Interviewer: The target is a phage head completion protein from Celeribacter, possibly just one domain of it: MRFDCKFAVFREVETGRDGMNEPVTEAQEIAKGWCAAASVSRERFDALGLSGTVEAVELVVGDAAALRDLRATDRVDLDGVSYRYVSQSARPEARRRFLNLIAVREVAA

The starting binder is a nanobody, numbered sequentially along its chain: QVQLQESGGGLVQPGGSLRLSCAASGSISIFLEMGWYRQAPGKQREQVATISLDGKADYADSVKGRFTISRDNAKNTVYLQMNSLKPEDTAVYYCNAGGLRNNELLPKSWGQGTQVTVSS

A model of the two together, with the target as the first chain:
């Protein structure tokens, strides 16, 4: 498995309030590194109920504390392409060292 | 733009069961996290359960073992199976969902709610 893709994870963090007392947020990088990445299997794609307007990727990343607390609103950039975080799991037989992330985006956007 | 339609609430005796449904529709390419929240009179709205696109669920401690969340991605519908109901579960139950449009994450939308009343 080749770890030749770059990933970064961004989270919207409140930095102030506007004149209507609504939160103002900015994206902050909470993690980055190298990963192995691929489109999810056809079986996984179908199980997710996805249409052809959505792309799903699976990232293999090193297990780090910042990656264990990802949220559905977090953005995952993969080689400069933005995806939205879906879920994670420990890798079979390599758990505790690596995590498997699922993320999605619109293809036709 | 996003519409959420809850159904399945009602009056039930302690120990009974109900199944809530919430169908999501609108200009959304894909709904990501979906969930159920509840609010009793005079109390803050609290999370009951959430479910990710791939079916991973998170539950409030007060409902673990009694409630089960599930979703049907083809119908953009989330369900809450509520078993062993207690008077303390009496509340208006709201679903919510967020998703992508033009690769932007829209704010979560809320349904109008469905009343669940557990009383003898």
């Amino acid at each position: 498995m080749r770890f030749d893709c770059k990933f970064a994870v961004f989270r919207e963090v409140e930095t102030g309030r506007d004149g209507m007392n609504e939160p103002v947020t900015e994206a902050q990088e909470i993690a980055k590194g190298w990963c192995a990445a691929a489109s999810v299997s056809r079986e996984r794609f179908d199980a997710l109920g996805l249409s052809g307007t959505v792309e799903a990727v699976e990232l293999v990343v090193g297990d780090a504390a910042a990656l264990r607390d990802l949220r559905a609103t977090d953005r995952v950039d993969l080689d400069g392409v933005s995806y939205r975080y879906v879920s994670q799991s420990a890798r079979p037989e390599a758990r505790r060292r690596f995590l498997n992330l699922i993320a999605v985006r619109e293809v036709a956007a | 733009q996003v519409q959420l339609q809850e159904s399945g609430g009602g009056l039930v005796q302690p120990g009974g069961s109900l199944r809530l449904s919430c169908a999501a529709s609108g200009s959304i390419s894909i709904f990501l996290e979906m969930g159920w929240y509840r609010q009793a009179p005079g109390k803050q709205r609290e999370q009951v359960a959430t479910i990710s696109l791939d079916g991973k669920a998170d539950y409030a401690d007060s409902v673990k073992g009694r409630f089960t969340i599930s979703r049907d991605n083809a119908k953009n519908t989330v369900y809450l199976q509520m078993n062993s109901l207690k008077p303390e579960d009496t509340a208006v139950y709201y679903c919510n969902a967020g998703g992508l449009r033009n690769n932007e994450l829209l704010p979560k939308s809320w349904g109008q709610g469905t009343q669940v009343t557990v009383s003898s």

Designer: Every structure and every effect on binding here is a computational prediction, not a measurement.

Interviewer: Suppose the binder carries Ser29→Phe + Leu53→Tyr + Leu100→Tyr + Arg101→Asp. Would predicted binding suffer?

Designer: Yes, badly. In the starting design, Ser29 in CDR1 hydrogen-bonds to target Glu106, Leu53 in CDR2 rests on target Val86, and Leu100 in CDR3 lies against target Arg84. The mutant has no reliable docking arrangement, so no single replacement can be blamed.

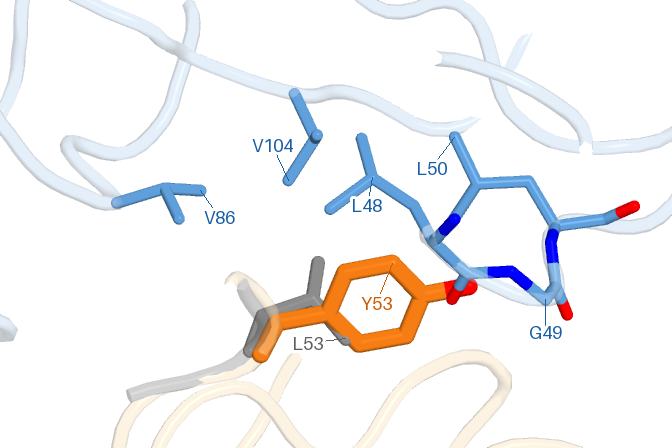
Leu53→Tyr near target Leu48, Leu50 and Val86, overlaid on the earlier pose, with the old side chain gray, the new orange and target residues blue. The close-ups each come from a single predicted structure, whose polar contacts are dashed; a bond that most other predictions lack is treated as absent in the text.

Interviewer: How would you categorise Ser29→Asn + Ile30→Thr + Asn103→His + Leu105→Ile?

Designer: Strongly affinity-reducing, by prediction. Binder Ile30 normally touches target Leu50 and Val54, while Ser29 and Asn103 hydrogen-bond to target Glu106. Disturbing greasy and polar contacts together may be why no convincing complex emerges.

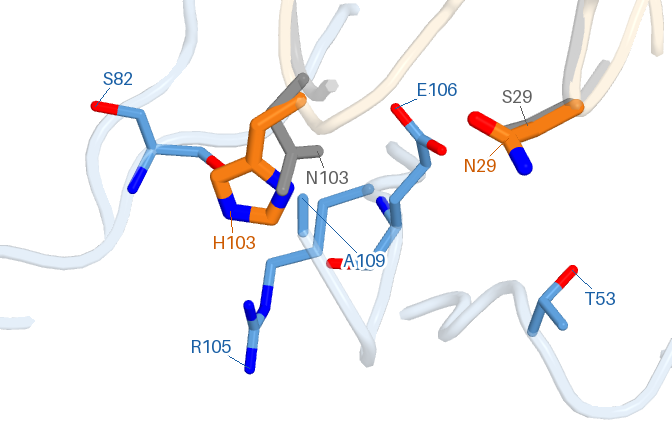
Asn103→His and Ser29→Asn near target Arg105 and Glu106, overlaid on the earlier pose.

Interviewer: Is Leu105→Thr harmful or helpful?

Designer: Harmful, the model suggests. This CDR3 leucine packs against target Thr73 and Arg84. The smaller threonine hydrogen-bonds to Arg84 instead, which apparently doesn't repay the lost packing.

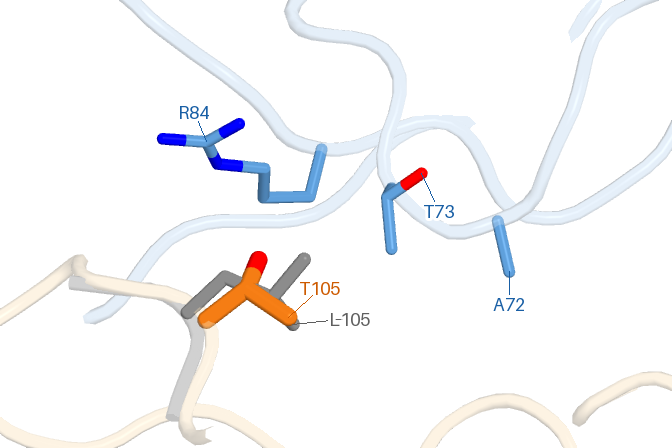
Leu105→Thr beside target Ala72, Thr73 and Arg84.

Interviewer: Would Leu53→Phe make a poorer binder?

Designer: Yes, it is expected to. The ring reaches beyond target Val86 to Leu48 and Leu50, but binder Asp54 loses its hydrogen bond to target Ser87, and framework Asn73 its packing on target Leu48. Extra bulk may unsettle the neighbours.

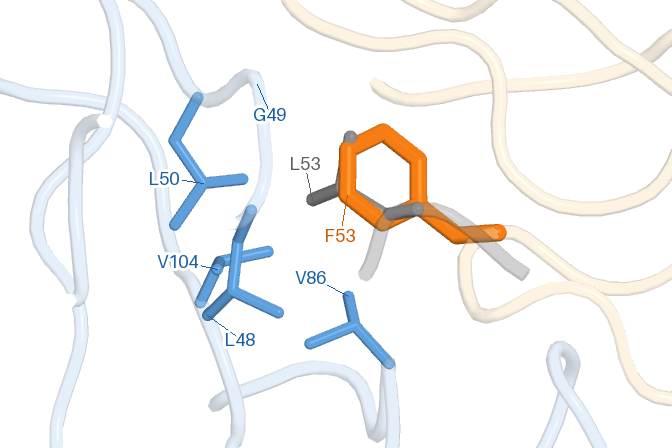
Leu53→Phe among target Leu48, Leu50 and Val86.

Interviewer: Categorise Asn103→Arg + Leu106→Pro.

Designer: Sharply affinity-reducing, as modelled. Binder Asn103 hydrogen-bonds to target Glu106, while binder Leu106 has no lasting contact. The mutant's placement is too uncertain to separate their effects.

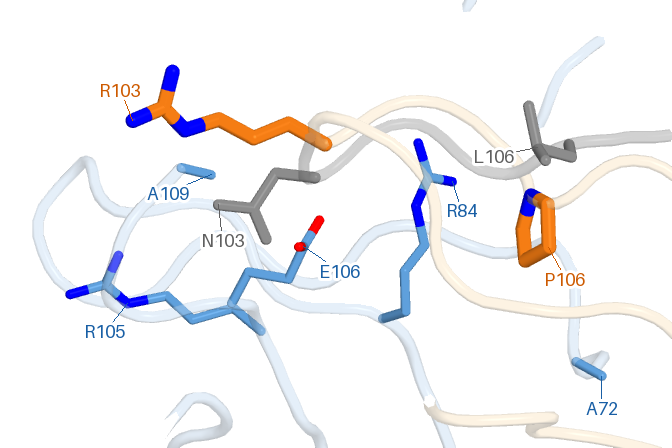
Asn103→Arg and Leu106→Pro near target Arg84, Arg105 and Glu106, overlaid on the earlier pose.

Interviewer: Does Leu100→Phe + Asn103→Gly hurt or help?

Designer: It hurts predicted binding greatly. A rigid ring replaces the leucine against target Arg84, and glycine removes the side chain that meets target Glu106. Either could explain the lack of a dependable pose.

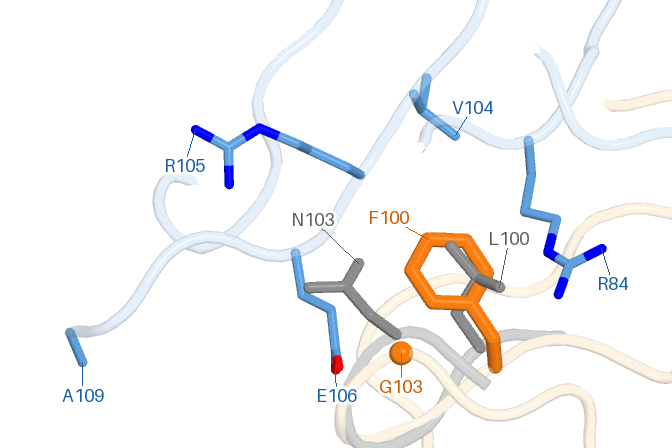
Leu100→Phe and Asn103→Gly near target Arg84, Val104 and Glu106.

Interviewer: With Glu33→Val + Ser52→Thr + Asp54→Asn + Asn103→Trp, would binding weaken?

Designer: Yes, drastically, in the prediction. The replacements alter binder residues that touch target Ala72, Val86, Ser87 and Glu106. No trustworthy complex forms to show which matters.

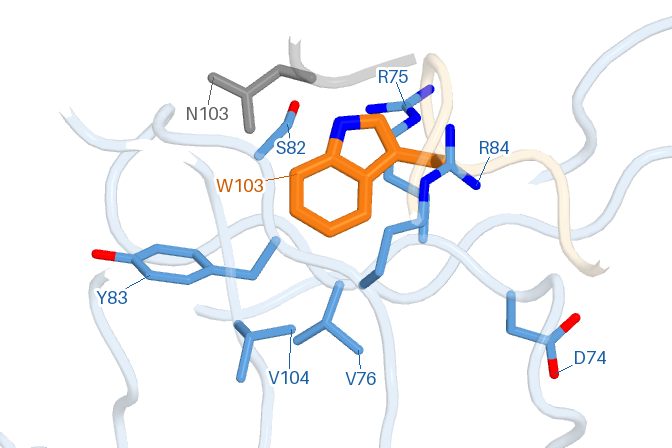
Asn103→Trp near target Arg75, Ser82 and Arg84, overlaid on the earlier pose.

Interviewer: Which category fits Ser29→Phe + Leu105→Pro?

Designer: Heavily affinity-reducing, computationally. Binder Phe29 spreads over target Thr53, Val54, Arg105 and Glu106, but cannot make serine's hydrogen bond. Pro105 still meets target Thr73 and Arg84, while binder Asn103 loses its backbone bond to target Glu106. Those polar losses may outweigh the added packing.

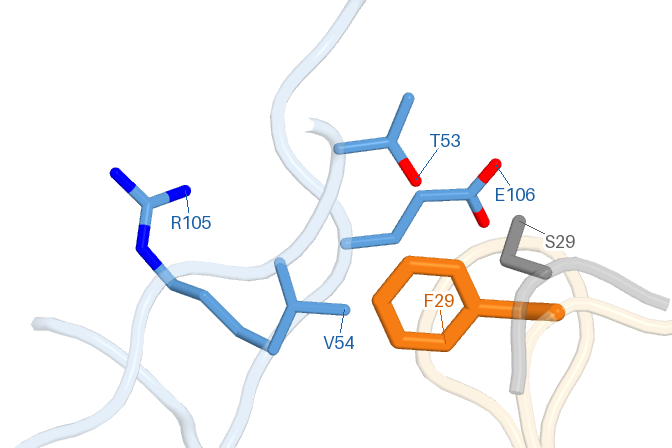
Ser29→Phe beside target Thr53, Val54, Arg105 and Glu106.

Interviewer: Is Ile30→Trp + Leu53→Ile + Asp54→Glu + Lys56→Thr harmful or helpful?

Designer: Very harmful, the model indicates. These replacements reshape the binder where it meets target Leu50, Val54, Val86 and Ser87. Crowding is plausible, but without a credible pose that is a guess.

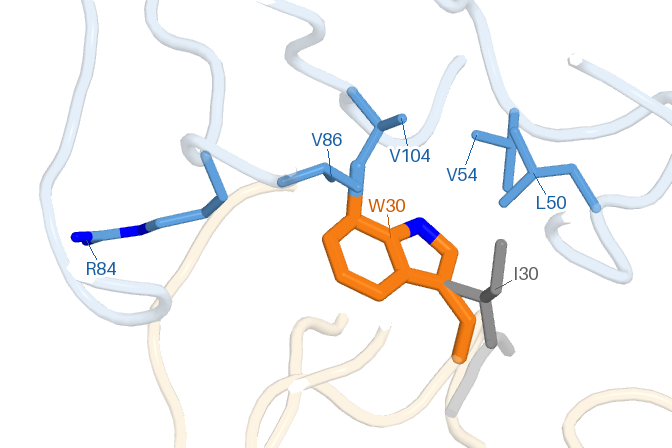
Ile30→Trp near target Leu50, Val54 and Val86.

Interviewer: Suppose Gly98→Leu + Leu105→Thr are present. A poorer binder?

Designer: No, a better one by prediction, and it becomes the current lead. Binder Gly98 has no steady contact, whereas leucine covers target Ala72 and Thr73, with Thr105 also against Thr73. Since Leu105→Thr alone is unfavourable, Leu98 probably supplies the gain by filling unused space.

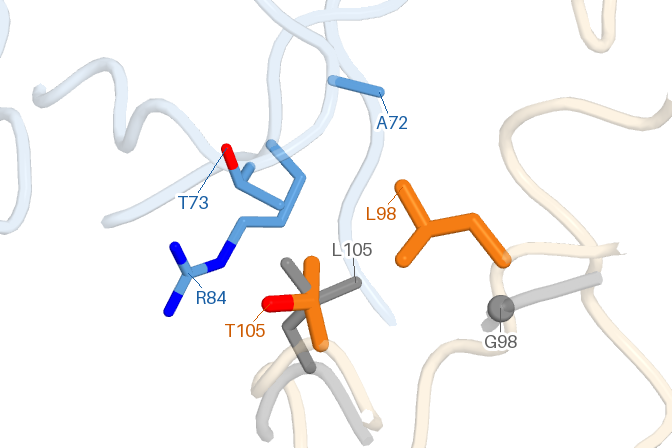
Gly98→Leu and Leu105→Thr beside target Ala72, Thr73 and Arg84.

Interviewer: On that lead, categorise Asn103→Arg.

Designer: Affinity-reducing, as computed. The backbone bonds to target Arg84 and Glu106 survive, but asparagine's packing and its side-chain bond to the Glu106 backbone go. The arginine also sits near target Arg105, where like charges may repel in this arrangement.

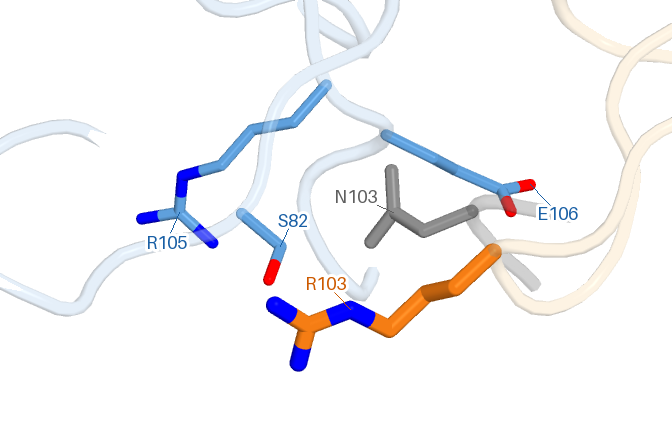
Asn103→Arg near target Ser82, Arg105 and Glu106.

Interviewer: Is Leu106→Pro alone harmful or helpful?

Designer: Helpful, the prediction says, and it joins the current lead. Unlike the leucine, proline settles against target Thr73 and Arg84, and binder Leu100 gains packing on target Arg84 and Val104. Proline restricts the backbone, so it may hold CDR3 in a suitable shape.

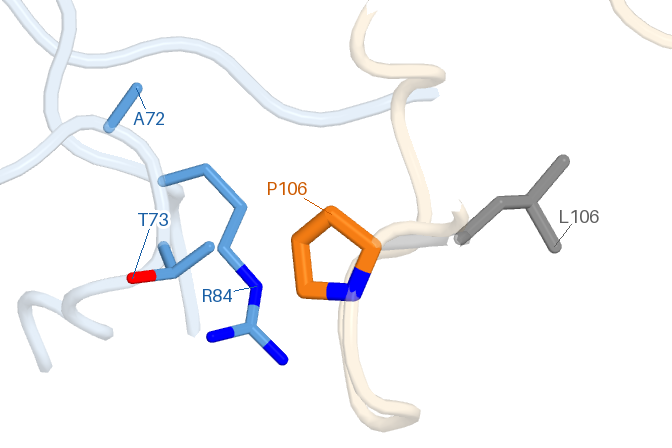
Leu106→Pro beside target Ala72, Thr73 and Arg84.

Interviewer: Would Pro106→Tyr then weaken binding?

Designer: Yes, in the model. Tyrosine, like leucine before it, finds no stable contact, giving up target Thr73 and Arg84. Shape seems to count for more than size here.

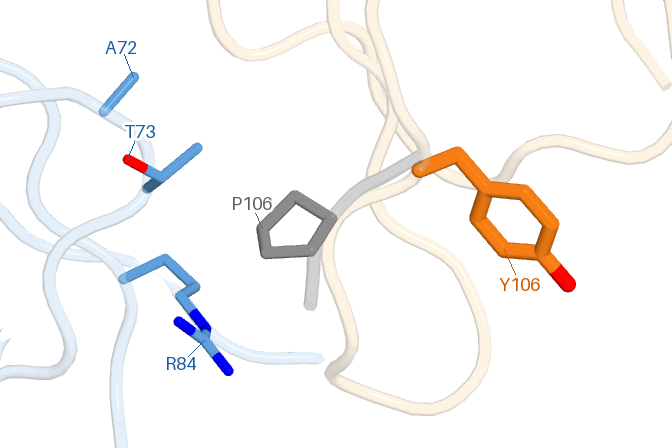
Pro106→Tyr near target Ala72, Thr73 and Arg84.

Interviewer: Categorise Leu32→Arg + Leu53→Met + Leu100→Phe + Pro106→Leu.

Designer: Severely affinity-reducing, by prediction. Binder Leu32, Leu100 and Pro106 all pack around target Arg84, so replacing them and adding a positive charge could disrupt that cluster. No pose is firm enough to check.

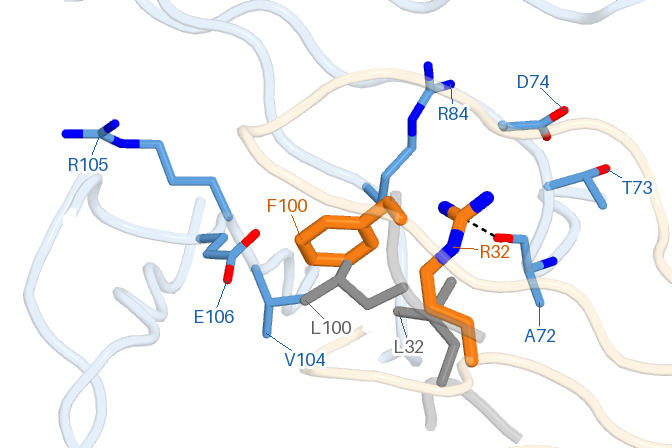
Leu100→Phe and Leu32→Arg near target Ala72, Arg84 and Val104.

Interviewer: Does Ser52→Arg + Leu98→Val + Glu104→Asp + Pro106→Arg hurt or help?

Designer: It hurts modelled binding a great deal, and the binder shifts. Its Arg52 hydrogen-bonds to target Tyr85 and the Leu70 backbone, but CDR3 loosens. Val98 only grazes target Thr73, Asp104 lacks the former backbone bond to target Arg84, and Arg106 makes no lasting contact.

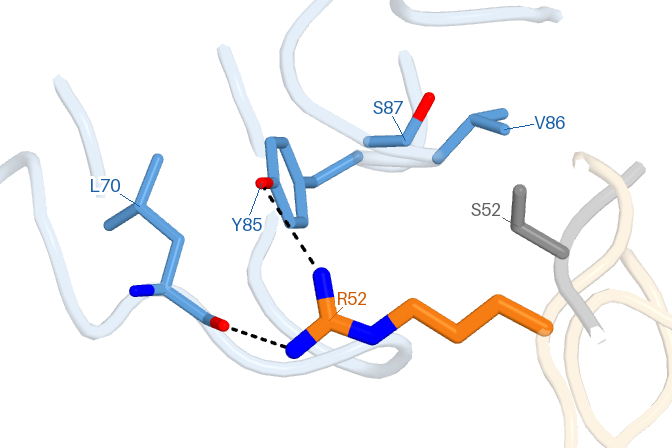
Ser52→Arg near target Leu70, Tyr85 and Val86.

Interviewer: Suppose we have Glu33→Val + Leu100→Phe + Asn102→Phe + Asn103→Lys. Poorer?

Designer: Far poorer, computationally, with no settled pose. In the current lead, binder Asn102 hydrogen-bonds to the target Glu106 backbone, and Asn103 to target Ser82. Losing those amides or crowding in the rings could be responsible.

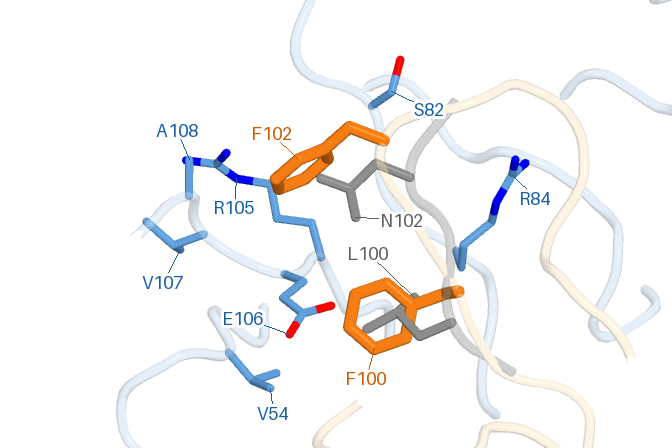
Leu100→Phe and Asn102→Phe near target Arg84, Arg105 and Glu106.

Interviewer: Categorise Ser29→Arg + Leu32→Val + Asp54→Met + Asn102→Thr.

Designer: Strongly affinity-reducing, as predicted. Binder Val32 only brushes target Ala72 and Arg84, Met54 loses the hydrogen bond to target Ser87, and Thr102 loses the one to the target Glu106 backbone. A new salt bridge from binder Arg101 to target Glu106 apparently cannot compensate.

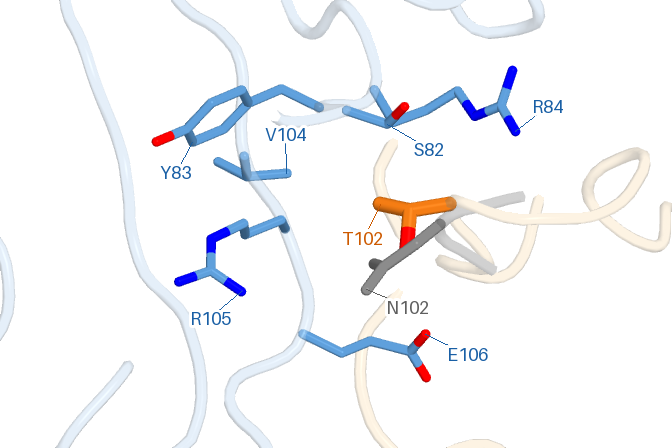
Asn102→Thr beside target Tyr83, Arg84 and Arg105.

Interviewer: Is Ile28→Val + Ser52→Gln + Gly99→Ala + Asn103→Arg harmful or helpful?

Designer: Helpful, the model suggests, and all are carried forward. Binder Arg103 keeps the hydrogen bond to target Ser82, packs against Ser82 and Arg75 despite the like charge, and bonds through its backbone to target Arg84. It now lies away from target Arg105, perhaps explaining why it is tolerated. The other replacements make little or no contact but may shape the loops, so the credit can't be assigned.

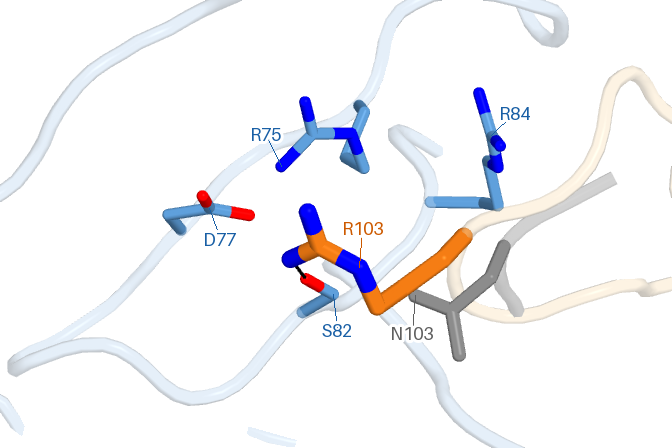
Asn103→Arg among target Arg75, Asp77, Ser82 and Arg84.

Interviewer: Would Arg103→Asn + Pro106→Leu make a poorer binder?

Designer: Yes, a much poorer one, by prediction. The pose shifts, and binder Asn103 returns to target Glu106, abandoning Arg75, Ser82 and Arg84. Binder Leu32 and position 106 both lose their packing on target Arg84.

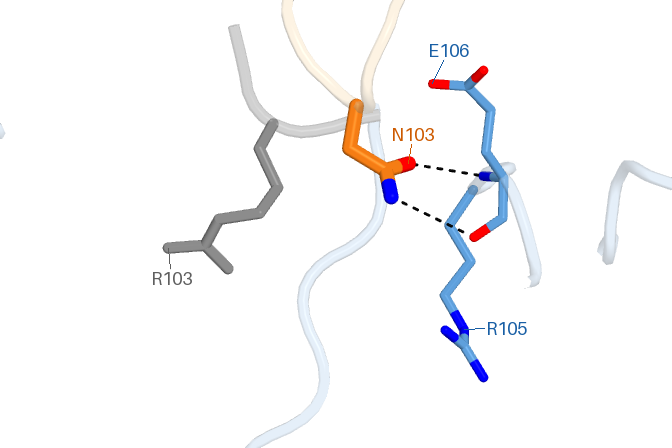
Arg103→Asn near target Arg105 and Glu106, with the old binder overlaid on the new pose.

Interviewer: Which design comes out best overall?

Designer: The one carrying Ile28→Val + Ser52→Gln + Gly98→Leu + Gly99→Ala + Asn103→Arg + Leu105→Thr + Leu106→Pro. It has a confidently modelled interface and is predicted to bind far better than the start: QVQLQESGGGLVQPGGSLRLSCAASGSVSIFLEMGWYRQAPGKQREQVATIQLDGKADYADSVKGRFTISRDNAKNTVYLQMNSLKPEDTAVYYCNALALRNRETPPKSWGQGTQVTVSS

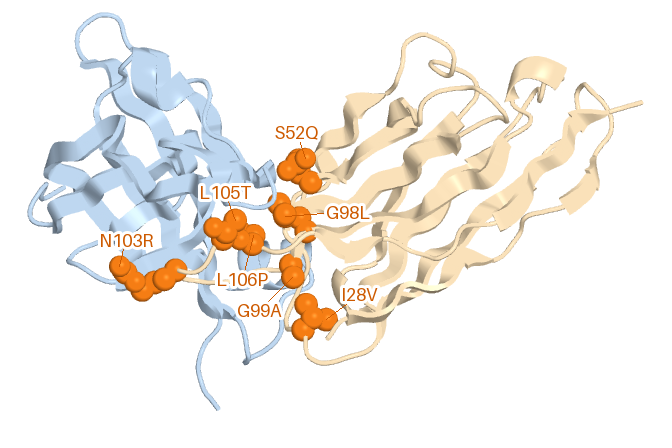
The final complex, target pale blue and binder pale orange, with side chains that differ from the start as orange spheres.

Interviewer: What does this target want from a binder?

Designer: The predictions favor a CDR3 fitted around target Arg84, with backbone hydrogen bonds from binder residues 101 to 104 and nonpolar packing from Leu100, Pro106 and CDR1's Leu32. They favor leucine at binder 98 against target Thr73, and at 53 against target Leu48, Leu50 and Val86. Small polar side chains, binder Ser29 and Asn102, suit target Glu106, and framework Asn73 bonds to the target Leu48 backbone. Arginine at binder 103 appears to suit only a loop that places it by target Ser82 rather than Arg105.

They disfavor phenylalanine at binder 53 and giving up Pro106. Aromatics at 29 or 100 also look risky, though those appear only alongside other replacements.